# Mutating a nanobody against the sodium-potassium pump

The Na(+)/K(+)-exchanging ATPase is the membrane pump that spends ATP to move sodium out of animal cells and potassium in. Our target is a portion of this protein from Ecdysozoa, and our binder is a 124-residue nanobody.

Target sequence: MVPHYAVCIRDGEKMNLKVEELTLGDLIDVKLGDRLPADIRIIDSKNFKVDNSSLTGESEPQSRSREFTHENPLETKNIAFFSTHAVEGTAKGIVIKTGDSTVMGRIAGLASGLERGETPISREISHFSFI

Starting nanobody: QVQLVESGGGLVQAGGSLRLSCAASRRSRSLLTLAWFRQAPGKEREFVAKIQRIFDYTTYGDSVKGRFTISRDNAEYLVYLQMDSLKPEDTAVYYCAAVRGLITRNRASSYDYWGQGTQVTVSS

Predicted starting complex, target first:
Amino acid sequence: MVPHYAVCIRDGEKMNLKVEELTLGDLIDVKLGDRLPADIRIIDSKNFKVDNSSLTGESEPQSRSREFTHENPLETKNIAFFSTHAVEGTAKGIVIKTGDSTVMGRIAGLASGLERGETPISREISHFSFI
Amino acid sequence: QVQLVESGGGLVQAGGSLRLSCAASRRSRSLLTLAWFRQAPGKEREFVAKIQRIFDYTTYGDSVKGRFTISRDNAEYLVYLQMDSLKPEDTAVYYCAAVRGLITRNRASSYDYWGQGTQVTVSS
């Protein structure tokens, strides 16, 4: 298995961490060519666009930025998702969900029958998009 | 194998209400967007409403917004369309549709799985 790494900023220092080592609240840098390592709230960006086809099946690039613009997490500019791809620009984001707790992790759980009765992730993601 | 079965259609007077149901088979657990479309005679299929799982976000076609409500029951894999304030122009075959992704578009071509449809007739 090829390791997936993320550029993380801790105590003002950039470091490469394995995706499994990311924690809630970590600040990460993402750029053109990166696969997003976690669900993130974007706090800064330069012409940042993502391909959400891993979630939606639709590959048209979507602009992302720090602004909360929509109640639907798939459409608000300030949320980007684990396993989607950066296709333009750069961004900084705060990790809000990792691994099995990401939207993609929750989708995998539905297919396997592992996740039952959880609070809708939309409420959780929407909460983070406000802050 | 994915199976979608609609029910609840029928004849109703203008101003009345109907509730449509779409039952999805157990193998449909991975379908993430479920929708209702309708087709009146001589017309193309029209988007009515959708619900995206995970987020439970709902979207409505302009012609039904404020009158129709889509909802789901996760425990039984049921999707409902509550239709209030019905008009003769709502007369159509209503189809349940689904797709595996969390799609944002409302086009029939984005949906892979379809039920056989249920007739709704709204009389004057």
């Amino acid at each position: 298995m090829v390791p997936h790494y993320a550029v993380c900023i801790r105590d003002g220092e950039k470091m490469n961490l394995k995706v499994e080592e990311l924690t809630l609240g970590d600040l990460i840098d993402v750029k053109l060519g990166d696969r997003l390592p976690a669900d993130i709230r974007i706090i800064d960006s330069k012409n940042f666009k993502v391909d959400n086809s891993s979630l939606t099946g639709e590959s048209e690039p979507q602009s992302r930025s720090r602004e909360f613009t929509h109640e639907n997490p798939l459409e608000t500019k300030n949320i980007a998702f684990f396993s989607t791809h950066a296709v333009e620009g750069t961004a900084k984001g705060i990790v809000i969900k990792t691994g099995d707790s990401t939207v993609m992790g929750r989708i995998a759980g539905l297919a396997s029958g592992l996740e039952r009765g959880e609070t809708p992730i939309s409420r959780e993601i929407s909460h983070f998009s406000f802050i | 194998q994915v199976q979608l079965v609609e029910s609840g259609g029928g004849l109703v007077q203008a101003g009345g209400s109907l509730r449509l149901s779409c039952a999805a088979s157990r193998r449909s657990r991975s379908l993430l967007t479920l929708a209702w479309f309708r087709q009146a005679p001589g017309k193309e299929r029209e988007f009515v409403a959708k619900i995206q799982r995970i987020f439970d976000y709902t979207t409505y076609g302009d012609s039904v917004k404020g009158r129709f409500t889509i909802s789901r029951d996760n425990a039984e894999y049921l999707v409902y369309l509550q239709m209030d304030s019905l008009k003769p122009e709502d007369t159509a075959v209503y189809y349940c549709a689904a797709v595996r992704g969390l799609i944002t578009r409302n086009r029939a071509s984005s949906y892979d799985y379809w039920g056989q449809g249920t007739q709704v007739t709204v009389s004057s």

Residues are numbered sequentially along each chain, not by an antibody scheme. The site on the target brings together three main stretches: a short helix and loop from S53 to E58, a loop from H70 to E75, and a helix running from V103 to S112.

At the start, the nanobody's CDR1 touches that last helix, CDR2 spans the helix and the H70 loop, and CDR3 reaches from that loop to target L55 and E58. All structures and binding effects here are computed, not measured. Each round makes one mutation in the template, meaning the best nanobody so far.

## Round 1: L102Q

With L102Q introduced, the nanobody's predicted affinity for the target falls sharply. L102, in CDR3, makes a backbone-to-backbone hydrogen bond with target L55 and rests against target L74. Glutamine keeps both, so the contacts alone don't explain the drop. A plausible cause is that its polar amide gives up water to sit beside a leucine that offers no hydrogen bonds from its side chain. The template keeps L102.

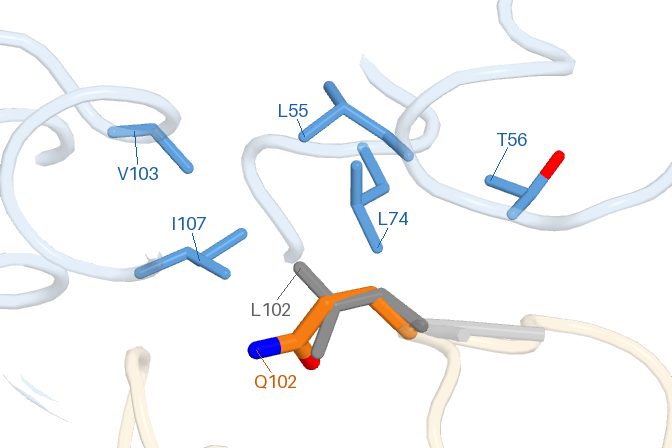
L102Q, with the old side chain in gray, the new one in orange, and target L55, T56, L74, V103 and I107 in blue. Throughout, dashed lines are the polar contacts of just the one model drawn; the text follows the consensus of the predictions, so the two can differ.

## Round 2: R105K

If R105K is introduced, the computed verdict for binding is little change. In CDR3, R105 lies against target E58 and forms a salt bridge with target E60. Lysine stays against E58 but loses the bridge, and the nanobody shifts on the target. That particular bridge seems dispensable, at least while the positive charge remains. The mutation is not carried forward.

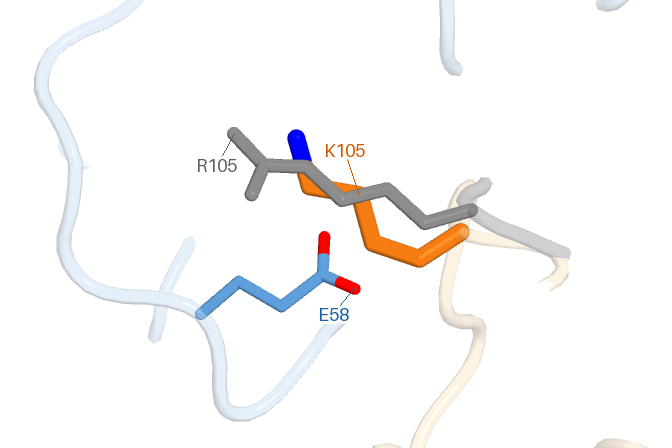
R105K beside target E58, with the old binder superimposed on the new pose.

## Round 3: D56N

Applied to this nanobody, D56N is predicted to be neutral for binding. D56 in CDR2 only grazes target P120, and asparagine brushes target E118, T119 and P120 just as lightly. The two side chains have nearly the same shape, which suggests that the negative charge itself contributes little. The template is unchanged.

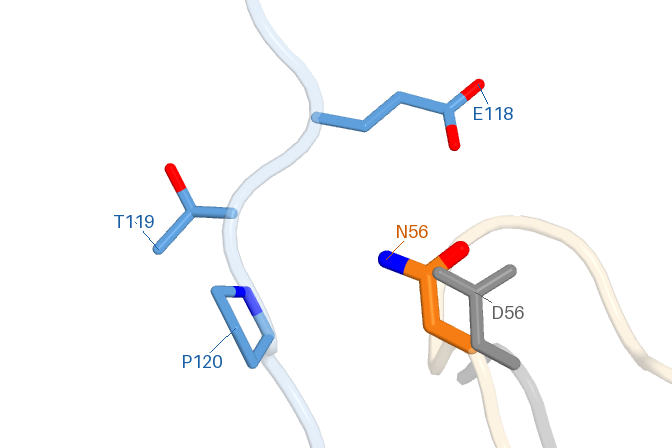
D56N near target E118, T119 and P120.

## Round 4: R29F

Relative to the template, R29F makes the nanobody a far poorer predicted binder. R29 in CDR1 has only a glancing contact with target L110, yet with phenylalanine there the nanobody can't be placed on the target with confidence. Trading a flexible, charged side chain for an aromatic ring might disturb the loop, but there are no reliable new contacts to explain the result. R29 stays.

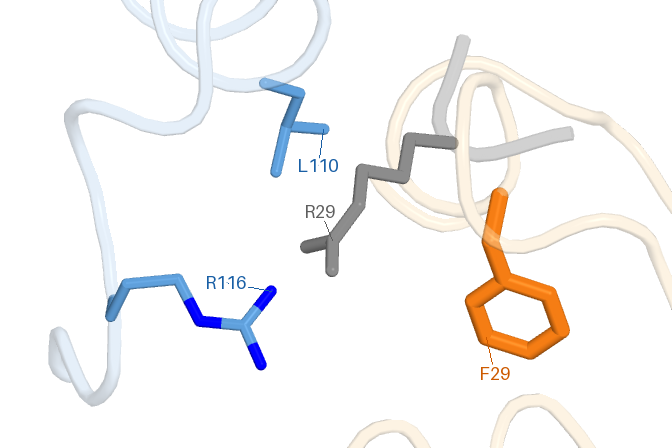
R29F near target L110 and R116, with the variant superimposed on the earlier design's pose.

## Round 5: Y57P

Y57P is worth a look, because it greatly impairs modelled binding. The ring of Y57, in CDR2, lies along target H70, E71 and N72, while proline finds no lasting contact. Two nanobody neighbors suffer too: Q52 loses its hydrogen bond to target N72, and F55 loses touch with target F81. Proline probably costs both the ring's packing surface and the local shape of CDR2, since it restricts the backbone. The template keeps its tyrosine.

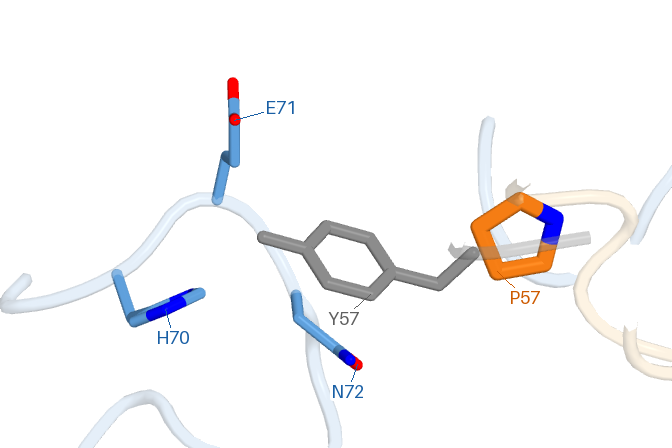
Y57P alongside target H70, E71 and N72.

## Round 6: S30K

With S30K introduced, predicted affinity holds about steady. The small serine in CDR1 sits against target A111, whereas the longer lysine settles on nothing in the target. Nanobody Y57 also loses its contact with target H70. Neither contact appears to matter much here, but lysine brings no gain and is not kept.

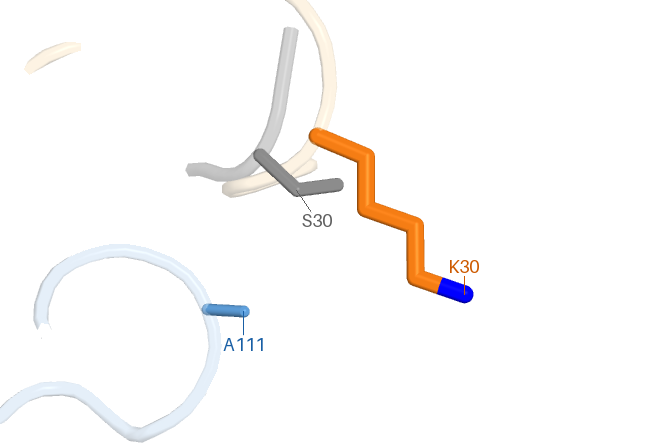
S30K next to target A111.

## Round 7: F55S

If F55S is introduced, the forecast is weaker binding. F55 in CDR2 touches a largely nonpolar set of target residues: P73, L74, F81, V103, I121 and S122. Serine retains only the contact and backbone hydrogen bond with S122.

New salt bridges appear, from nanobody R53 to target E115 and from nanobody R105 to target E58. They apparently can't make up for leaving a hydrophobic patch with only a small polar side chain nearby. The serine is dropped.

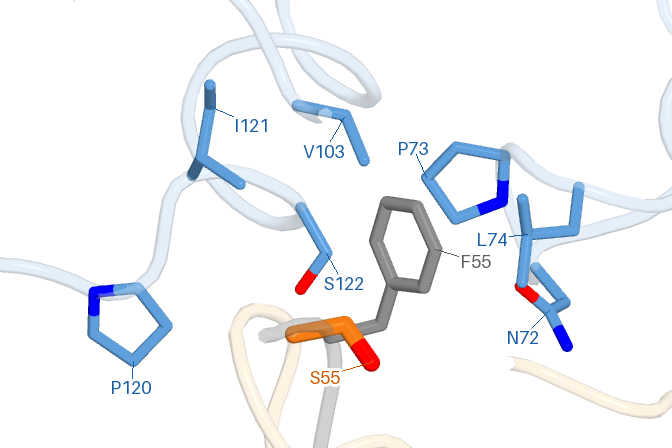
F55S among target residues including P73, L74, V103, I121 and S122.

## Round 8: Y111F

Applied to the template, Y111F is predicted to leave binding about where it was. This CDR3 position has no stable contact with the target as either tyrosine or phenylalanine. The pose shifts, but removing a hydroxyl that has no partner on the target seems to matter little. Y111 remains in the template.

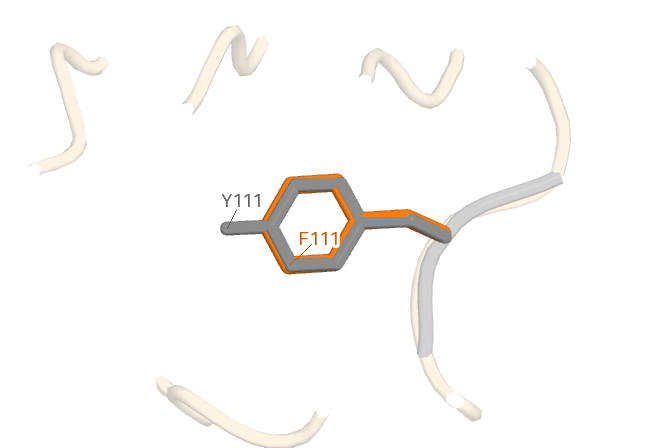
Y111F, with the old binder superimposed on the new pose and no target residue close enough to draw.

## Round 9: D56S

Compared with the template, D56S is expected to make a poorer binder. Aspartate skims target P120, and serine skims P120 and S122, so little changes directly. Elsewhere in CDR2, though, Q52 loses its hydrogen bond to target N72. Since asparagine is tolerated at position 56, a side chain shaped like aspartate may help hold the loop in place, charged or not. D56 stays.

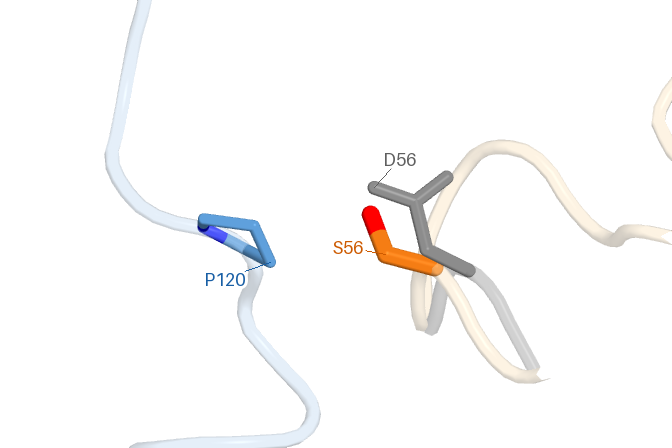
D56S near target P120.

## Round 10: L102N

L102N deserves a look, because it severely weakens predicted binding. Like leucine and glutamine, asparagine at this CDR3 position makes the backbone hydrogen bond to target L55 and touches target L74. Again the contacts don't reveal the cause. Two amides of different lengths both fare badly, which points toward a need for nonpolar surface here. The template is unchanged.

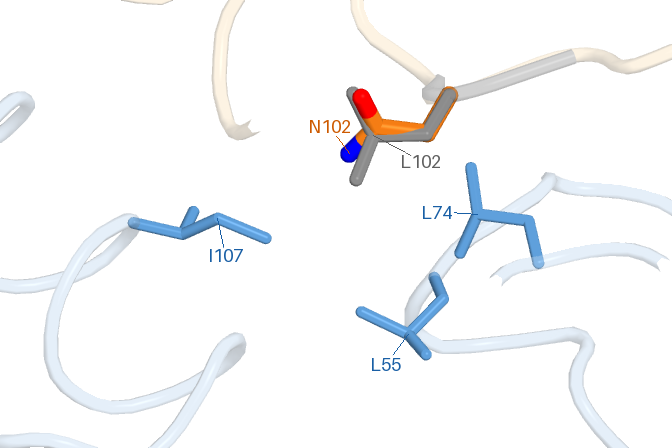
L102N with target L55, L74 and I107, the old binder superimposed on the new pose.

## Round 11: G101L

With G101L introduced, predicted affinity rises sharply. Lacking a side chain, G101 in CDR3 makes only faint contact with target L55 and T56. Leucine fits against target T56 and G57. The rest of CDR3 gains as well: L102 now reaches target I107, and R105 forms a salt bridge with target E58.

The likely reading is that leucine fills space that glycine left open, and it may also steady the loop by limiting backbone freedom. G101L joins the template.

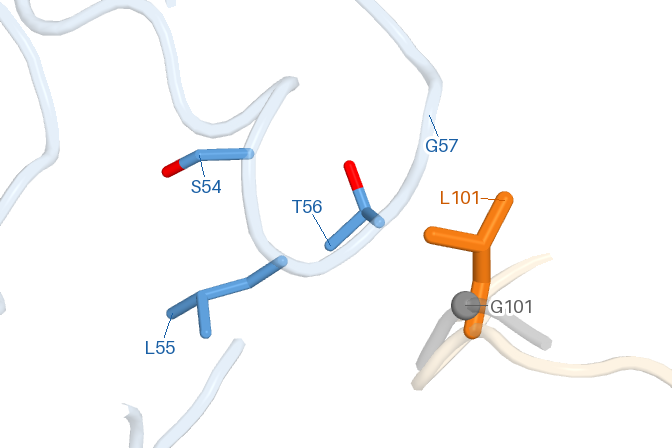
G101L beside target S54, L55, T56 and G57.

## Round 12: L102Q on the G101L template

If L102Q is introduced into this new template, the computed verdict is impaired binding. Glutamine keeps the backbone hydrogen bond and touches target L55 and L74, but it loses leucine's contact with target I107. The pose shifts: nanobody R29 comes against target L110, while nanobody I54 and Y57 part from target V103 and H70, respectively. The penalty is smaller than in round 1, yet a polar group still seems a poor match. L102 stays.

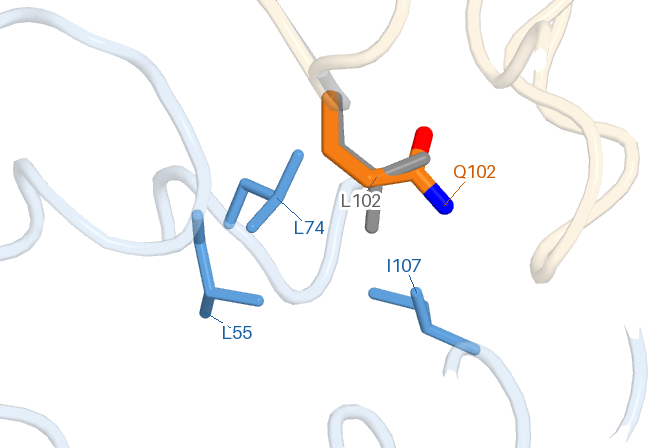
L102Q with target L55, L74 and I107, the old binder overlaid on the new pose.

## Round 13: L102A

Applied to the template, L102A is predicted to be detrimental to binding. Alanine preserves the backbone hydrogen bond with target L55 but no longer reaches target L74 or I107. The nanobody shifts, and its I54 loses contact with target R106. Alongside the amide results, this suggests that position 102 needs bulk as well as hydrophobicity. The leucine is retained.

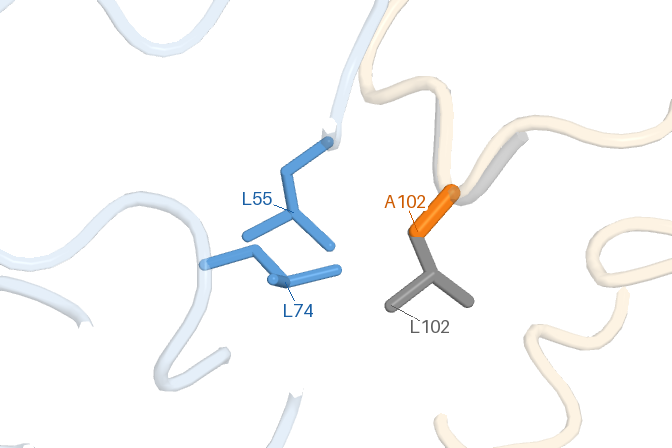
L102A with target L55 and L74, the old binder overlaid on the new pose.

## Round 14: L101I

Relative to the template, L101I gives a roughly equivalent predicted binder. Isoleucine holds on to target T56 but gives up target G57, while nanobody T104 picks up its own contact with T56. The exact branching of this CDR3 side chain seems unimportant. With no clear gain, the template keeps L101.

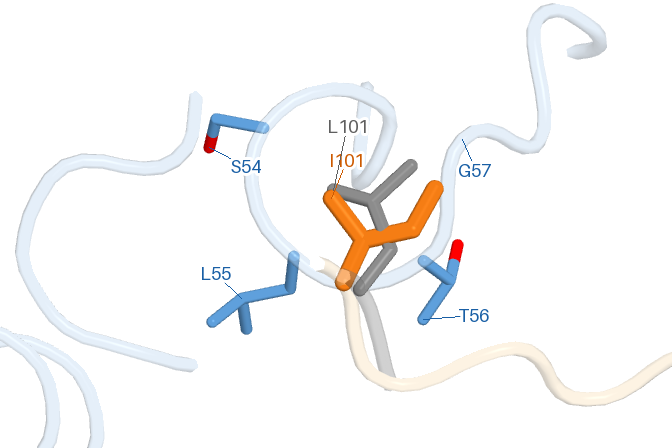
L101I beside target S54, L55, T56 and G57.

## Round 15: Y57G

Y57G merits a look, because it weakens modelled binding. Glycine gives up all of this CDR2 tyrosine's contacts with target H70, E71 and N72. A new hydrogen bond from nanobody T104 to target E58 doesn't appear to cover the loss. Flexible glycine and rigid proline both do worse than tyrosine, so the missing ring is the likeliest common cause. Y57 stays.

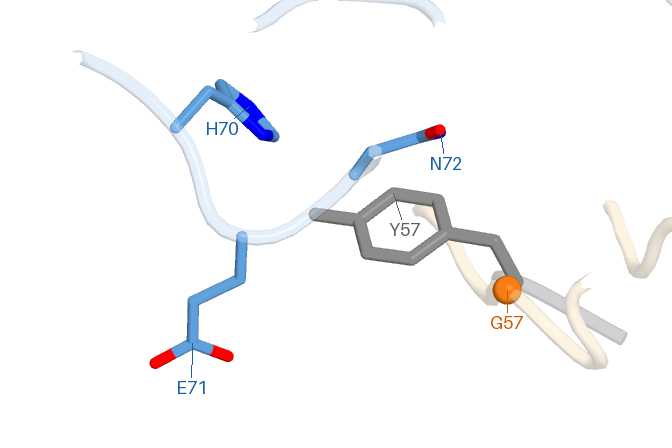
Y57G alongside target H70, E71 and N72.

## Round 16: F55V

With F55V introduced, predicted affinity rises. In the current template, F55 touches target P73, L74, F81 and V103. Valine keeps just P73 and L74, and its CDR2 neighbor Q52 gains a contact with target L74.

A compact hydrophobic side chain may cover the useful part of the patch while letting CDR2 settle against it. That would fit the decline with serine, which is polar and loses both P73 and L74, although serine was tried on an earlier template. F55V is carried forward.

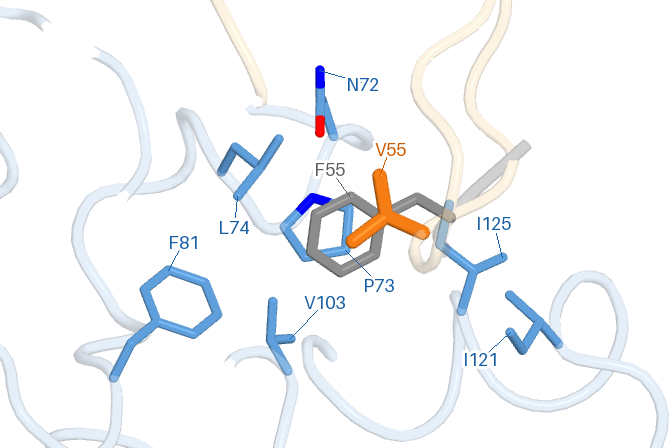
F55V among target residues including N72, P73, L74, F81 and V103.

## Round 17: L101F

If L101F is introduced, the prediction is essentially no change in binding. In this template L101 touches only target T56, and phenylalanine adds target G57. Nanobody T104 and R105 gain hydrogen bonds to target E58, but R105 loses its salt bridge there, and nanobody Q52 comes away from target L74. These changes may roughly cancel. The template keeps L101.

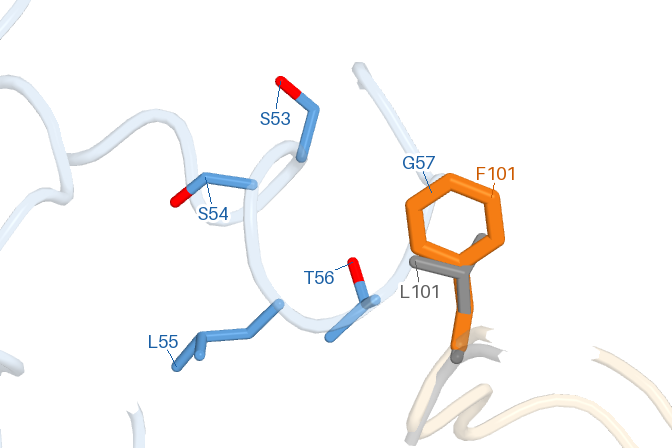
L101F beside target S53, S54, L55, T56 and G57.

## The resulting design: F55V/G101L

The best design overall is F55V/G101L: QVQLVESGGGLVQAGGSLRLSCAASRRSRSLLTLAWFRQAPGKEREFVAKIQRIVDYTTYGDSVKGRFTISRDNAEYLVYLQMDSLKPEDTAVYYCAAVRLLITRNRASSYDYWGQGTQVTVSS

It is predicted to bind far better than the starting nanobody, and its interface is modelled with confidence. In CDR1, R29 hydrogen-bonds to the backbone of target A111, and L32 meets target I107. In CDR2, I54 lies along target V103, R106, I107 and L110, while Q52, V55 and Y57 hold the target's H70 loop. CDR3 contacts all three main stretches of the site.

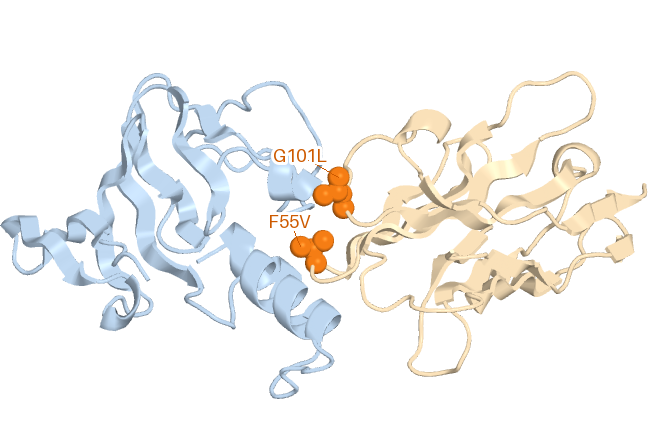
The whole final complex, with the target in pale blue, the binder in pale orange, and the side chains changed by F55V/G101L as orange spheres.

## What this target wants from a binder

The predictions favor hydrophobic packing around target L74 and I107. Nanobody position 102 is central to it, pairing a backbone hydrogen bond to target L55 with a bulky nonpolar side chain. Keep leucine there and avoid amides or alanine, which lower predicted binding even though the hydrogen bond survives. At position 101, facing target T56, a substantial hydrophobic residue is favored over glycine, with leucine, isoleucine and phenylalanine doing about equally well.

In CDR2, the predictions favor a compact nonpolar residue at 55 against target P73 and L74: valine improves on phenylalanine, while serine falls short of it. They also favor tyrosine at 57 along target H70 to N72, rather than proline or glycine.

At the edges, aspartate or asparagine is preferred to serine at nanobody position 56, and arginine is strongly preferred to phenylalanine at 29, so a light contact is no guarantee that a residue can be swapped freely. S30K, R105K and Y111F are tolerated, but offer no predicted gain.